Amino acid replacements in a nanobody designed against a DUF5666 domain-containing protein

The target was a DUF5666 domain-containing protein from Propionivibrio.

Target sequence: MRSLLLNALCATVFAFSATTALAADVKMVGVVEKIQLAPDGKSAKATLKDNKSGNSVVLSIGDDETLDKFKDKRIQVGDEIRARFDDAGGNNQSKSFRKTAGC

Starting nanobody, numbered sequentially along the chain: QVQLVESGGGLVQPGGSLRLSCAASGIIFSLYTVGWYRQAPGKQRELVARSTSGGAAGYADSVKGRFTISRDNDKSTVYLQMNSLKPEDTAVYYCNISELESDGYLEPLSWGQGTQVTVSS

A model of the two together, with the target as the first chain:
């Protein structure tokens, strides 16, 4: 019970491995179909059409840099975006939202 | 060419259970991350559960303690055991495979056609 339970509790070190499994972010490349700025300008929804699957994905945007680019049209409908987002929260929270370089 | 076929959906009463299956062909299943997603009418597709190639499993908060993802690499099949089902679990359930890229991001490779789960009295 005593020392063997402490050795079994070493499995607690592996608990953040399960947390890491859900923390993996998803990447996509898609074309902006729609941008919906919130009235307060502190958030937005951006709809991207995934180049690979053809599915439309709605991303939640909360970073000032991307929001400013929406407001001044540096990013607009028709632009191709390389995005990284967290799909685990049911909200597709954007972690990176960048126009492709036009290679 | 990767093919994913979901099965096991149906109509069930609240509190009931279903077991979904996703059979894969054309891949070495053990090399990939597998996910279950669901899409309710009028809503965006959302992640339900994920199993990495290394065997770690993770769950959306709304299903923790009720759903269990498991895989059988010999049969190239992933399962979602759904217990204590609620009306809000009603959705089309999709399985997906993804590759964990060297940059640490998941690249989705293939989706199944979906299987309907309806929880209603």
């Amino acid at each position: 019970m005593r020392s063997l339970l402490l050795n079994a509790l070493c499995a607690t070190v592996f608990a953040f491995s399960a947390t890491t499994a859900l923390a993996a972010d998803v990447k996509m490349v898609g074309v902006v179909e729609k941008i919906q700025l919130a009235p307060d300008g502190k958030s937005a929804k951006a709809t991207l059409k995934d180049n690979k699957s053809g599915n439309s994905v709605v991303l939640s945007i909360g970073d000032d840099e991307t929001l400013d680019k929406f407001k001044d049209k540096r990013i607009q409908v028709g632009d191709e975006i390389r995005a990284r987002f967290d799909d685990a929260g049911g909200n597709n929270q954007s972690k990176s939202f960048r126009k492709t370089a036009g290679c | 060419q990767v093919q994913l076929v979901e099965s096991g959906g149906g109509l069930v009463q609240p509190g009931g259970s279903l077991r979904l299956s996703c059979a894969a062909s054309g891949i070495i299943f053990s090399l990939y991350t597998v996910g279950w997603y669901r899409q309710a009418p009028g809503k965006q597709r959302e992640l339900v559960a994920r199993s990495t190639s290394g065997g770690a499993a993770g769950y959306a908060d709304s299903v923790k303690g009720r759903f269990t993802i498991s895989r059988d690499n010999d049969k190239s099949t992933v399962y979602l055991q759904m217990n204590s089902l609620k009306p809000e679990d009603t959705a089309v359930y999709y399985c997906n495979i993804s590759e964990l890229e060297s940059d640490g991001y998941l690249e989705p490779l293939s989706w199944g056609q979906g299987t309907q789960v309806t929880v209603s009295s």

All structures and changes in binding came from a computational model that assessed predicted interfaces, and none was measured.

The first variant carried S102P in CDR3, and predicted binding was essentially unchanged. Neither serine nor the more rigid proline made steady contact with the target. The starting design remained the template, the best design so far, on which each new variant was built.

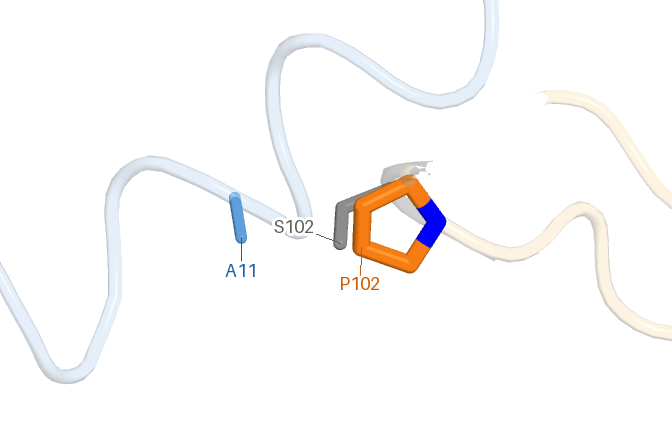
S102P near target A11, with the old binder laid onto the new pose; in close-ups the old side chain is gray, the new one orange and target residues blue. Only one of the repeated predictions is pictured each time, with dashes for its possible hydrogen bonds; the discussion ignores those that don't recur across predictions.

Combining R50Y in CDR2 with E101Q and G104L in CDR3 gave a variant predicted to bind far worse. In the template, R50 formed a salt bridge with target D87, E101 rested against target K27, and G104 grazed target D25. The variant could not be placed reliably on the target. Tyrosine lacks the charge needed for the salt bridge, a plausible cause, although the three effects could not be separated.

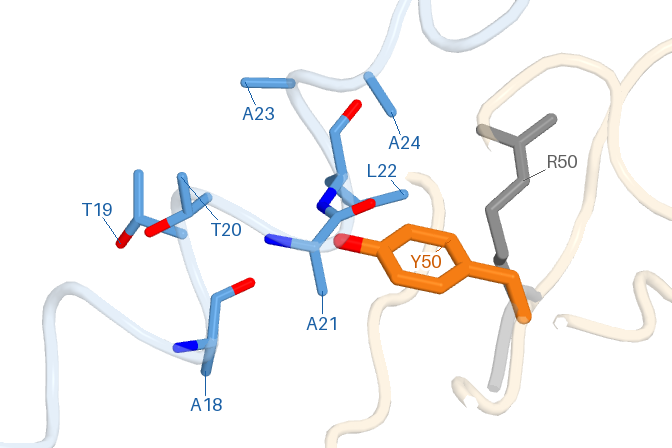
R50Y beside target residues A18 to A24, with the variant laid onto the template's pose.

With R50Y and Y59Q in CDR2 and Y105H in CDR3, predicted affinity fell sharply. The binding position was again uncertain. Besides removing the arginine that paired with target D87, this set shrank the ring that lay across target D25, K27 and R84, and altered a marginal contact between binder Y59 and target L22. No one replacement could be blamed.

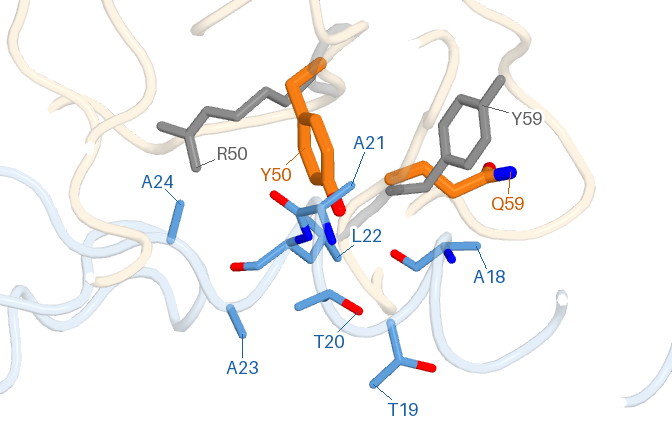
R50Y and Y59Q beside target residues A18 to A24, with the variant laid onto the template's pose.

E107Q, in CDR3, was predicted to be harmless. The glutamate had leaned on target K27 and formed a salt bridge with target K52, whereas glutamine only brushed the two lysines. Binder Q44 switched a hydrogen bond from target N92 to K45, binder R50 gained one to the target L22 backbone, and binder W111 met target N55. The backbone hydrogen bond from binder P108 to target K52 was lost. The salt bridge appeared dispensable, but the template was retained.

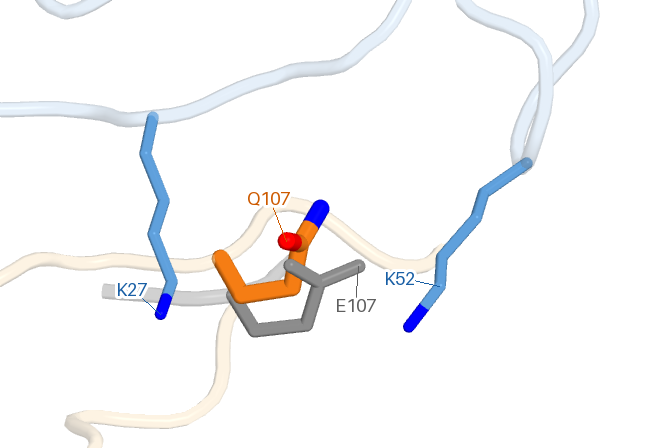
E107Q with target K27 and K52.

The CDR3 replacements D103T, Y105L and E107P together were far inferior by the score. They removed the salt bridges from binder D103 to target K27 and from binder E107 to target K52, along with the aromatic ring at 105. No dependable complex was obtained. Proline might also have distorted the backbone next to binder L106, which hydrogen-bonded to the target's main chain.

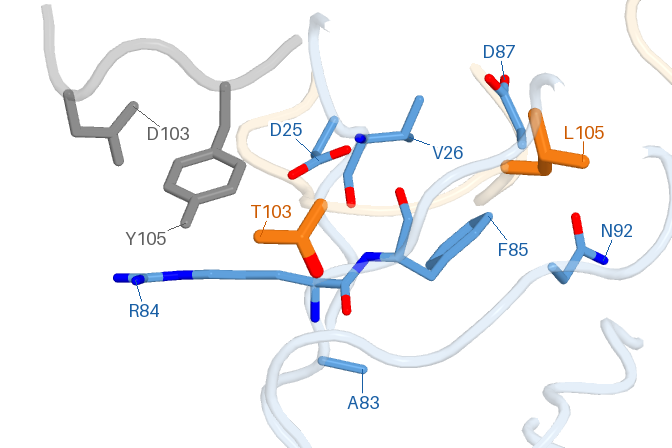
Y105L and D103T near target D25, V26, R84 and D87, with the variant laid onto the template's pose.

P108Q in CDR3 left predicted binding about the same. Glutamine lay against target V26 as proline had, but the backbone hydrogen bond to target K52 disappeared. Binder E107 shifted its packing from target K27 to K52, binder W111 reached target N55, and binder Q44 lost its bond to target N92. Position 108 seemed not to require proline, though the replacement was not kept.

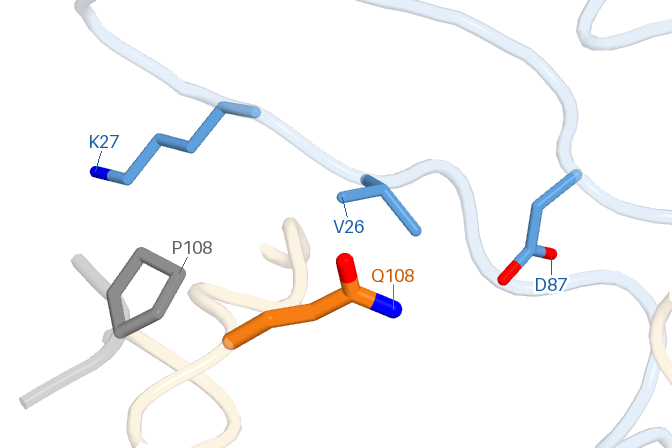
P108Q with target V26, K27 and D87.

Predicted binding was greatly reduced by R50A alone. Alanine could neither reach target D87 nor complement its negative charge, and the model no longer settled on a binding position. This single replacement suggested that the arginine anchored the interface, and its loss may have been sufficient to explain both R50Y variants.

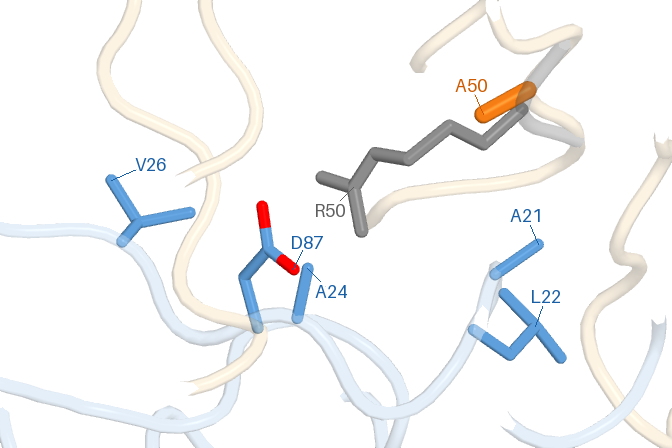
R50A near target A21, L22, A24, V26 and D87, with the variant laid onto the template's pose.

The L106F variant, altered in CDR3, was predicted to bind worse. Leucine had nestled against target A24 and V26 while its backbone hydrogen-bonded to those of target D25 and K27. The modelled complex with phenylalanine was too uncertain to assign contacts. The larger, flat ring may have suited this small hydrophobic site less well.

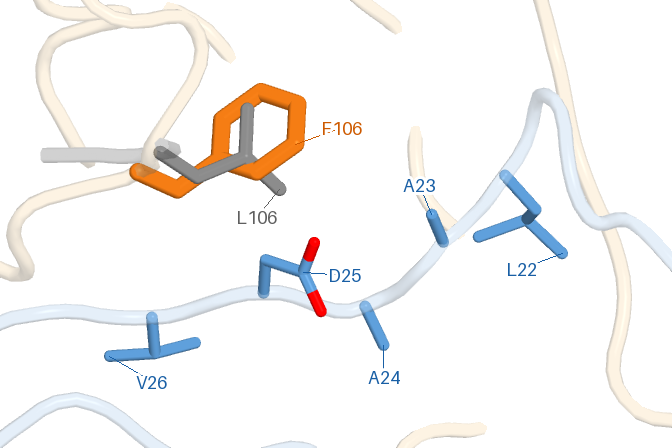
L106F beside target residues L22 to V26.

When L31I in CDR1, A56S in CDR2 and E107V in CDR3 were introduced together, predicted affinity rose greatly. Position 31 had no steady target contact before or after, and serine at 56 lost alanine's faint contacts with target A18 and A21. Valine gave up the salt bridge and sat against both target K27 and K52, whose long hydrocarbon stems can accommodate a nonpolar neighbor.

Elsewhere, binder Q44 met target N91, binder R45 hydrogen-bonded to target N55, and binder L109 settled against target K52. The hydrogen bonds from binder Q44 to target N92 and binder P108 to target K52 were lost. Since E107Q had been neutral, charge removal alone was an unlikely explanation. Nonpolar packing by valine was plausible, but its contribution was not isolated. This variant became the template.

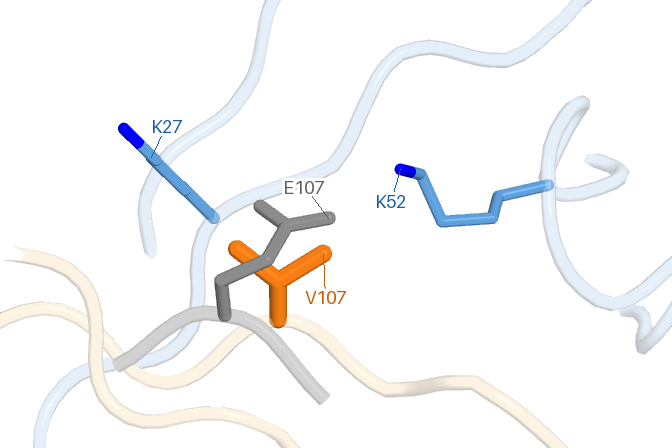
E107V with target K27 and K52.

A variant combining Y59F, D103R and V107P was predicted to bind far worse, and it yielded no trustworthy placement. Binder Y59 had been only peripheral to target L22. Arginine at 103, however, put a positive charge where aspartate had paired with target K27, and proline displaced the valine lying against target K27 and K52. Either charge repulsion or backbone strain could have contributed.

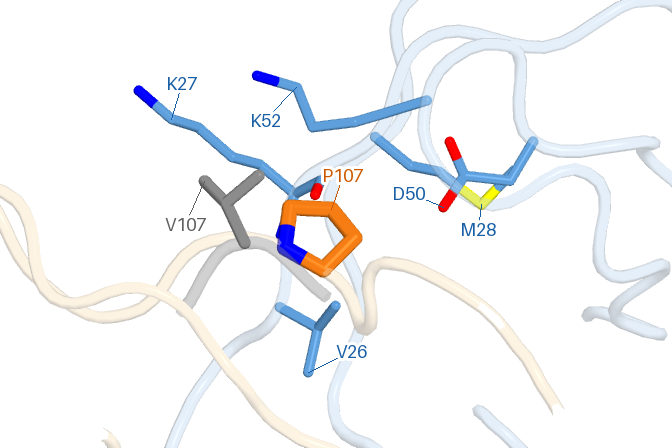
V107P near target V26, K27, M28, D50 and K52, with the variant laid onto the template's pose.

Y59R made no appreciable difference to predicted binding and was not adopted. Arginine, like tyrosine, only skimmed target L22, consistent with a position at the rim of the interface.

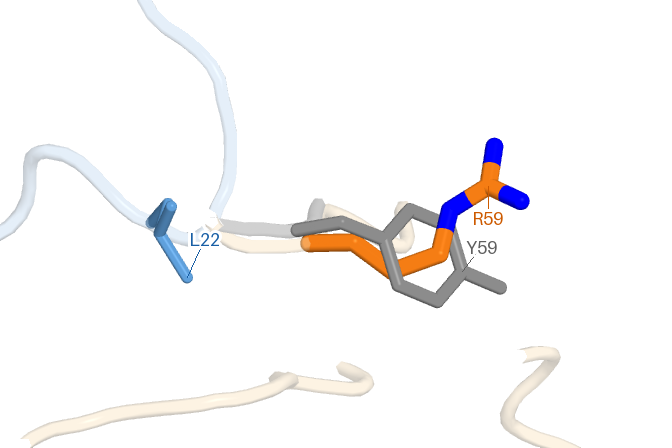
Y59R with target L22.

Predicted binding was improved by E101T in CDR3. In the template, the glutamate lay against target K27 and formed a salt bridge with it, whereas threonine made no steady target contact. Binder D103 also lost its salt bridge to K27, and binder V107 no longer rested on that lysine. These losses did not explain the gain, although they suggested that charge pairing with K27 was unnecessary. The variant became the new template.

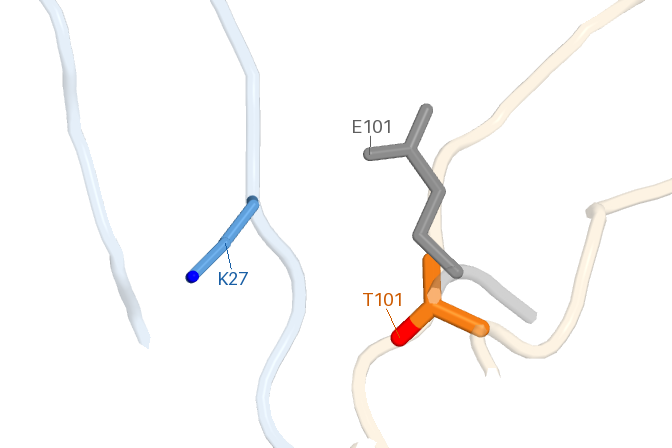
E101T with target K27.

The combination of T52A in CDR2 with Y105F and P108L in CDR3 was inferior by the score. Alanine kept only a trace of threonine's contact with target A21. Phenylalanine still covered target D25, K27 and R84, and leucine still met target V26. Binder T101, D103 and V107 engaged target K27, but binder R45 lost its hydrogen bond to target N55, binder R50 lost one to the target A21 backbone, and binder L109 left target K52. Looser contact around A21 may have mattered, though the replacements were not tested separately.

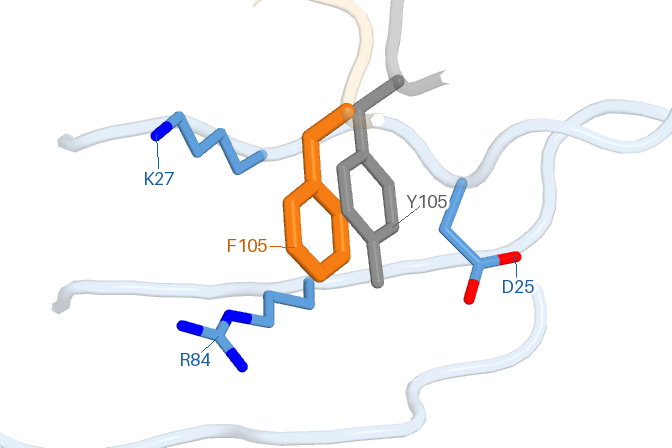
Y105F with target D25, K27 and R84.

A57L in CDR2, together with D103E and S110L in CDR3, left predicted affinity about level. Positions 57 and 110 stayed at the fringes of target A21 and S53, respectively, and glutamate at 103 lost aspartate's slight contact with target K27. The larger side chains found no substantial new contacts, and the template stood.

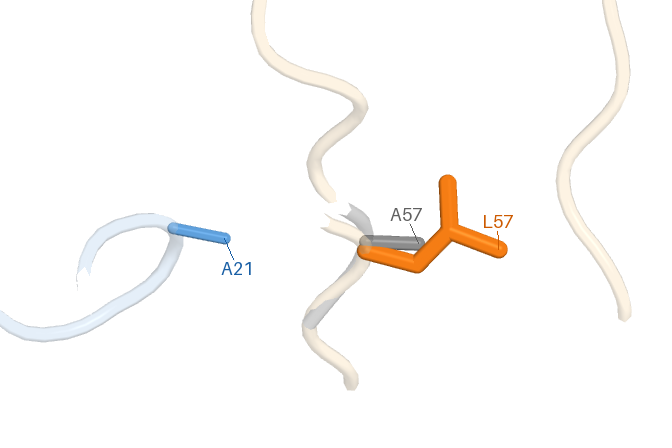
A57L with target A21.

L106F, made on the current template, was predicted to be strongly harmful. Phenylalanine preserved the backbone hydrogen bonds with target D25 and K27 and the contacts with target A24 and V26, and it also reached target A21. Binder D103 regained its salt bridge with target K27. The added contacts did not account for the decline, but the results on both templates suggested that the ring fitted less well than leucine.

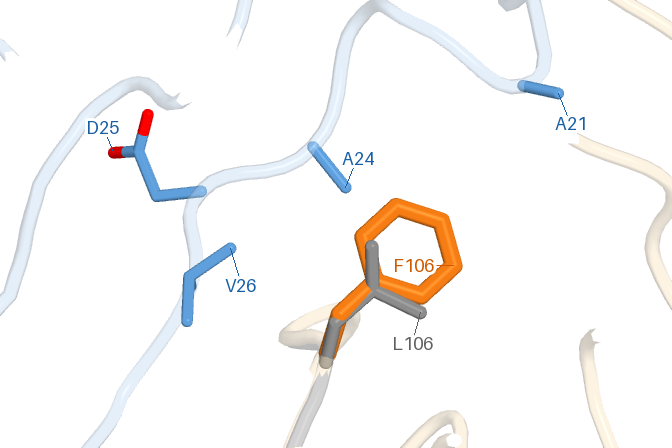
L106F with target A21, A24, D25 and V26.

With Y59K, predicted binding was effectively unchanged, and the template was kept. Lysine made the same glancing contact with target L22 as tyrosine and arginine, again suggesting little dependence on this side chain.

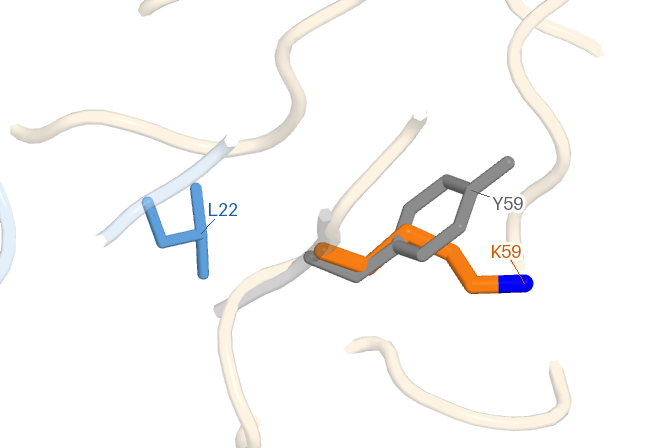
Y59K with target L22.

The best design overall carried L31I, A56S, E101T and E107V. It was predicted to bind far better than the starting nanobody, and its interface was modelled with confidence.

Final sequence: QVQLVESGGGLVQPGGSLRLSCAASGIIFSIYTVGWYRQAPGKQRELVARSTSGGSAGYADSVKGRFTISRDNDKSTVYLQMNSLKPEDTAVYYCNISELTSDGYLVPLSWGQGTQVTVSS

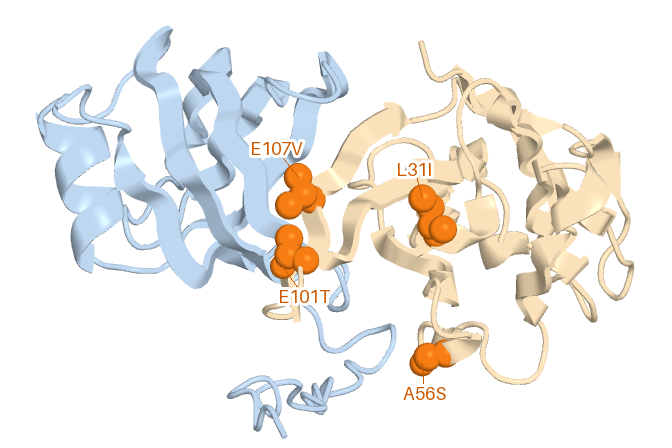
The final complex, with the target pale blue, the binder pale orange and side chains that differ from the start shown as orange spheres.

The predictions favored a binder with arginine at 50, paired with target D87, and leucine at 106, resting on target A24 and V26 with its backbone bonded to target D25 and K27. The best design also placed tyrosine at 105 across target D25, K27 and R84, threonine at 52 against target A21, and nonpolar V107 and L109 against target K52, although these preferences were not isolated. Its framework contributed Y37 at target D87, L47 at target L22, D87 and A88, Q44 at target K45, V58 and N91, and R45 and W111 at target N55.

Salt bridges to the target's lysines appeared unnecessary, and threonine was preferred to glutamate at binder position 101. Binder positions 59, 102 and 108 tolerated the single replacements tried. The predictions argued against removing the arginine at 50 or placing phenylalanine at 106 and, less certainly because it appeared only in combinations, against proline at 107.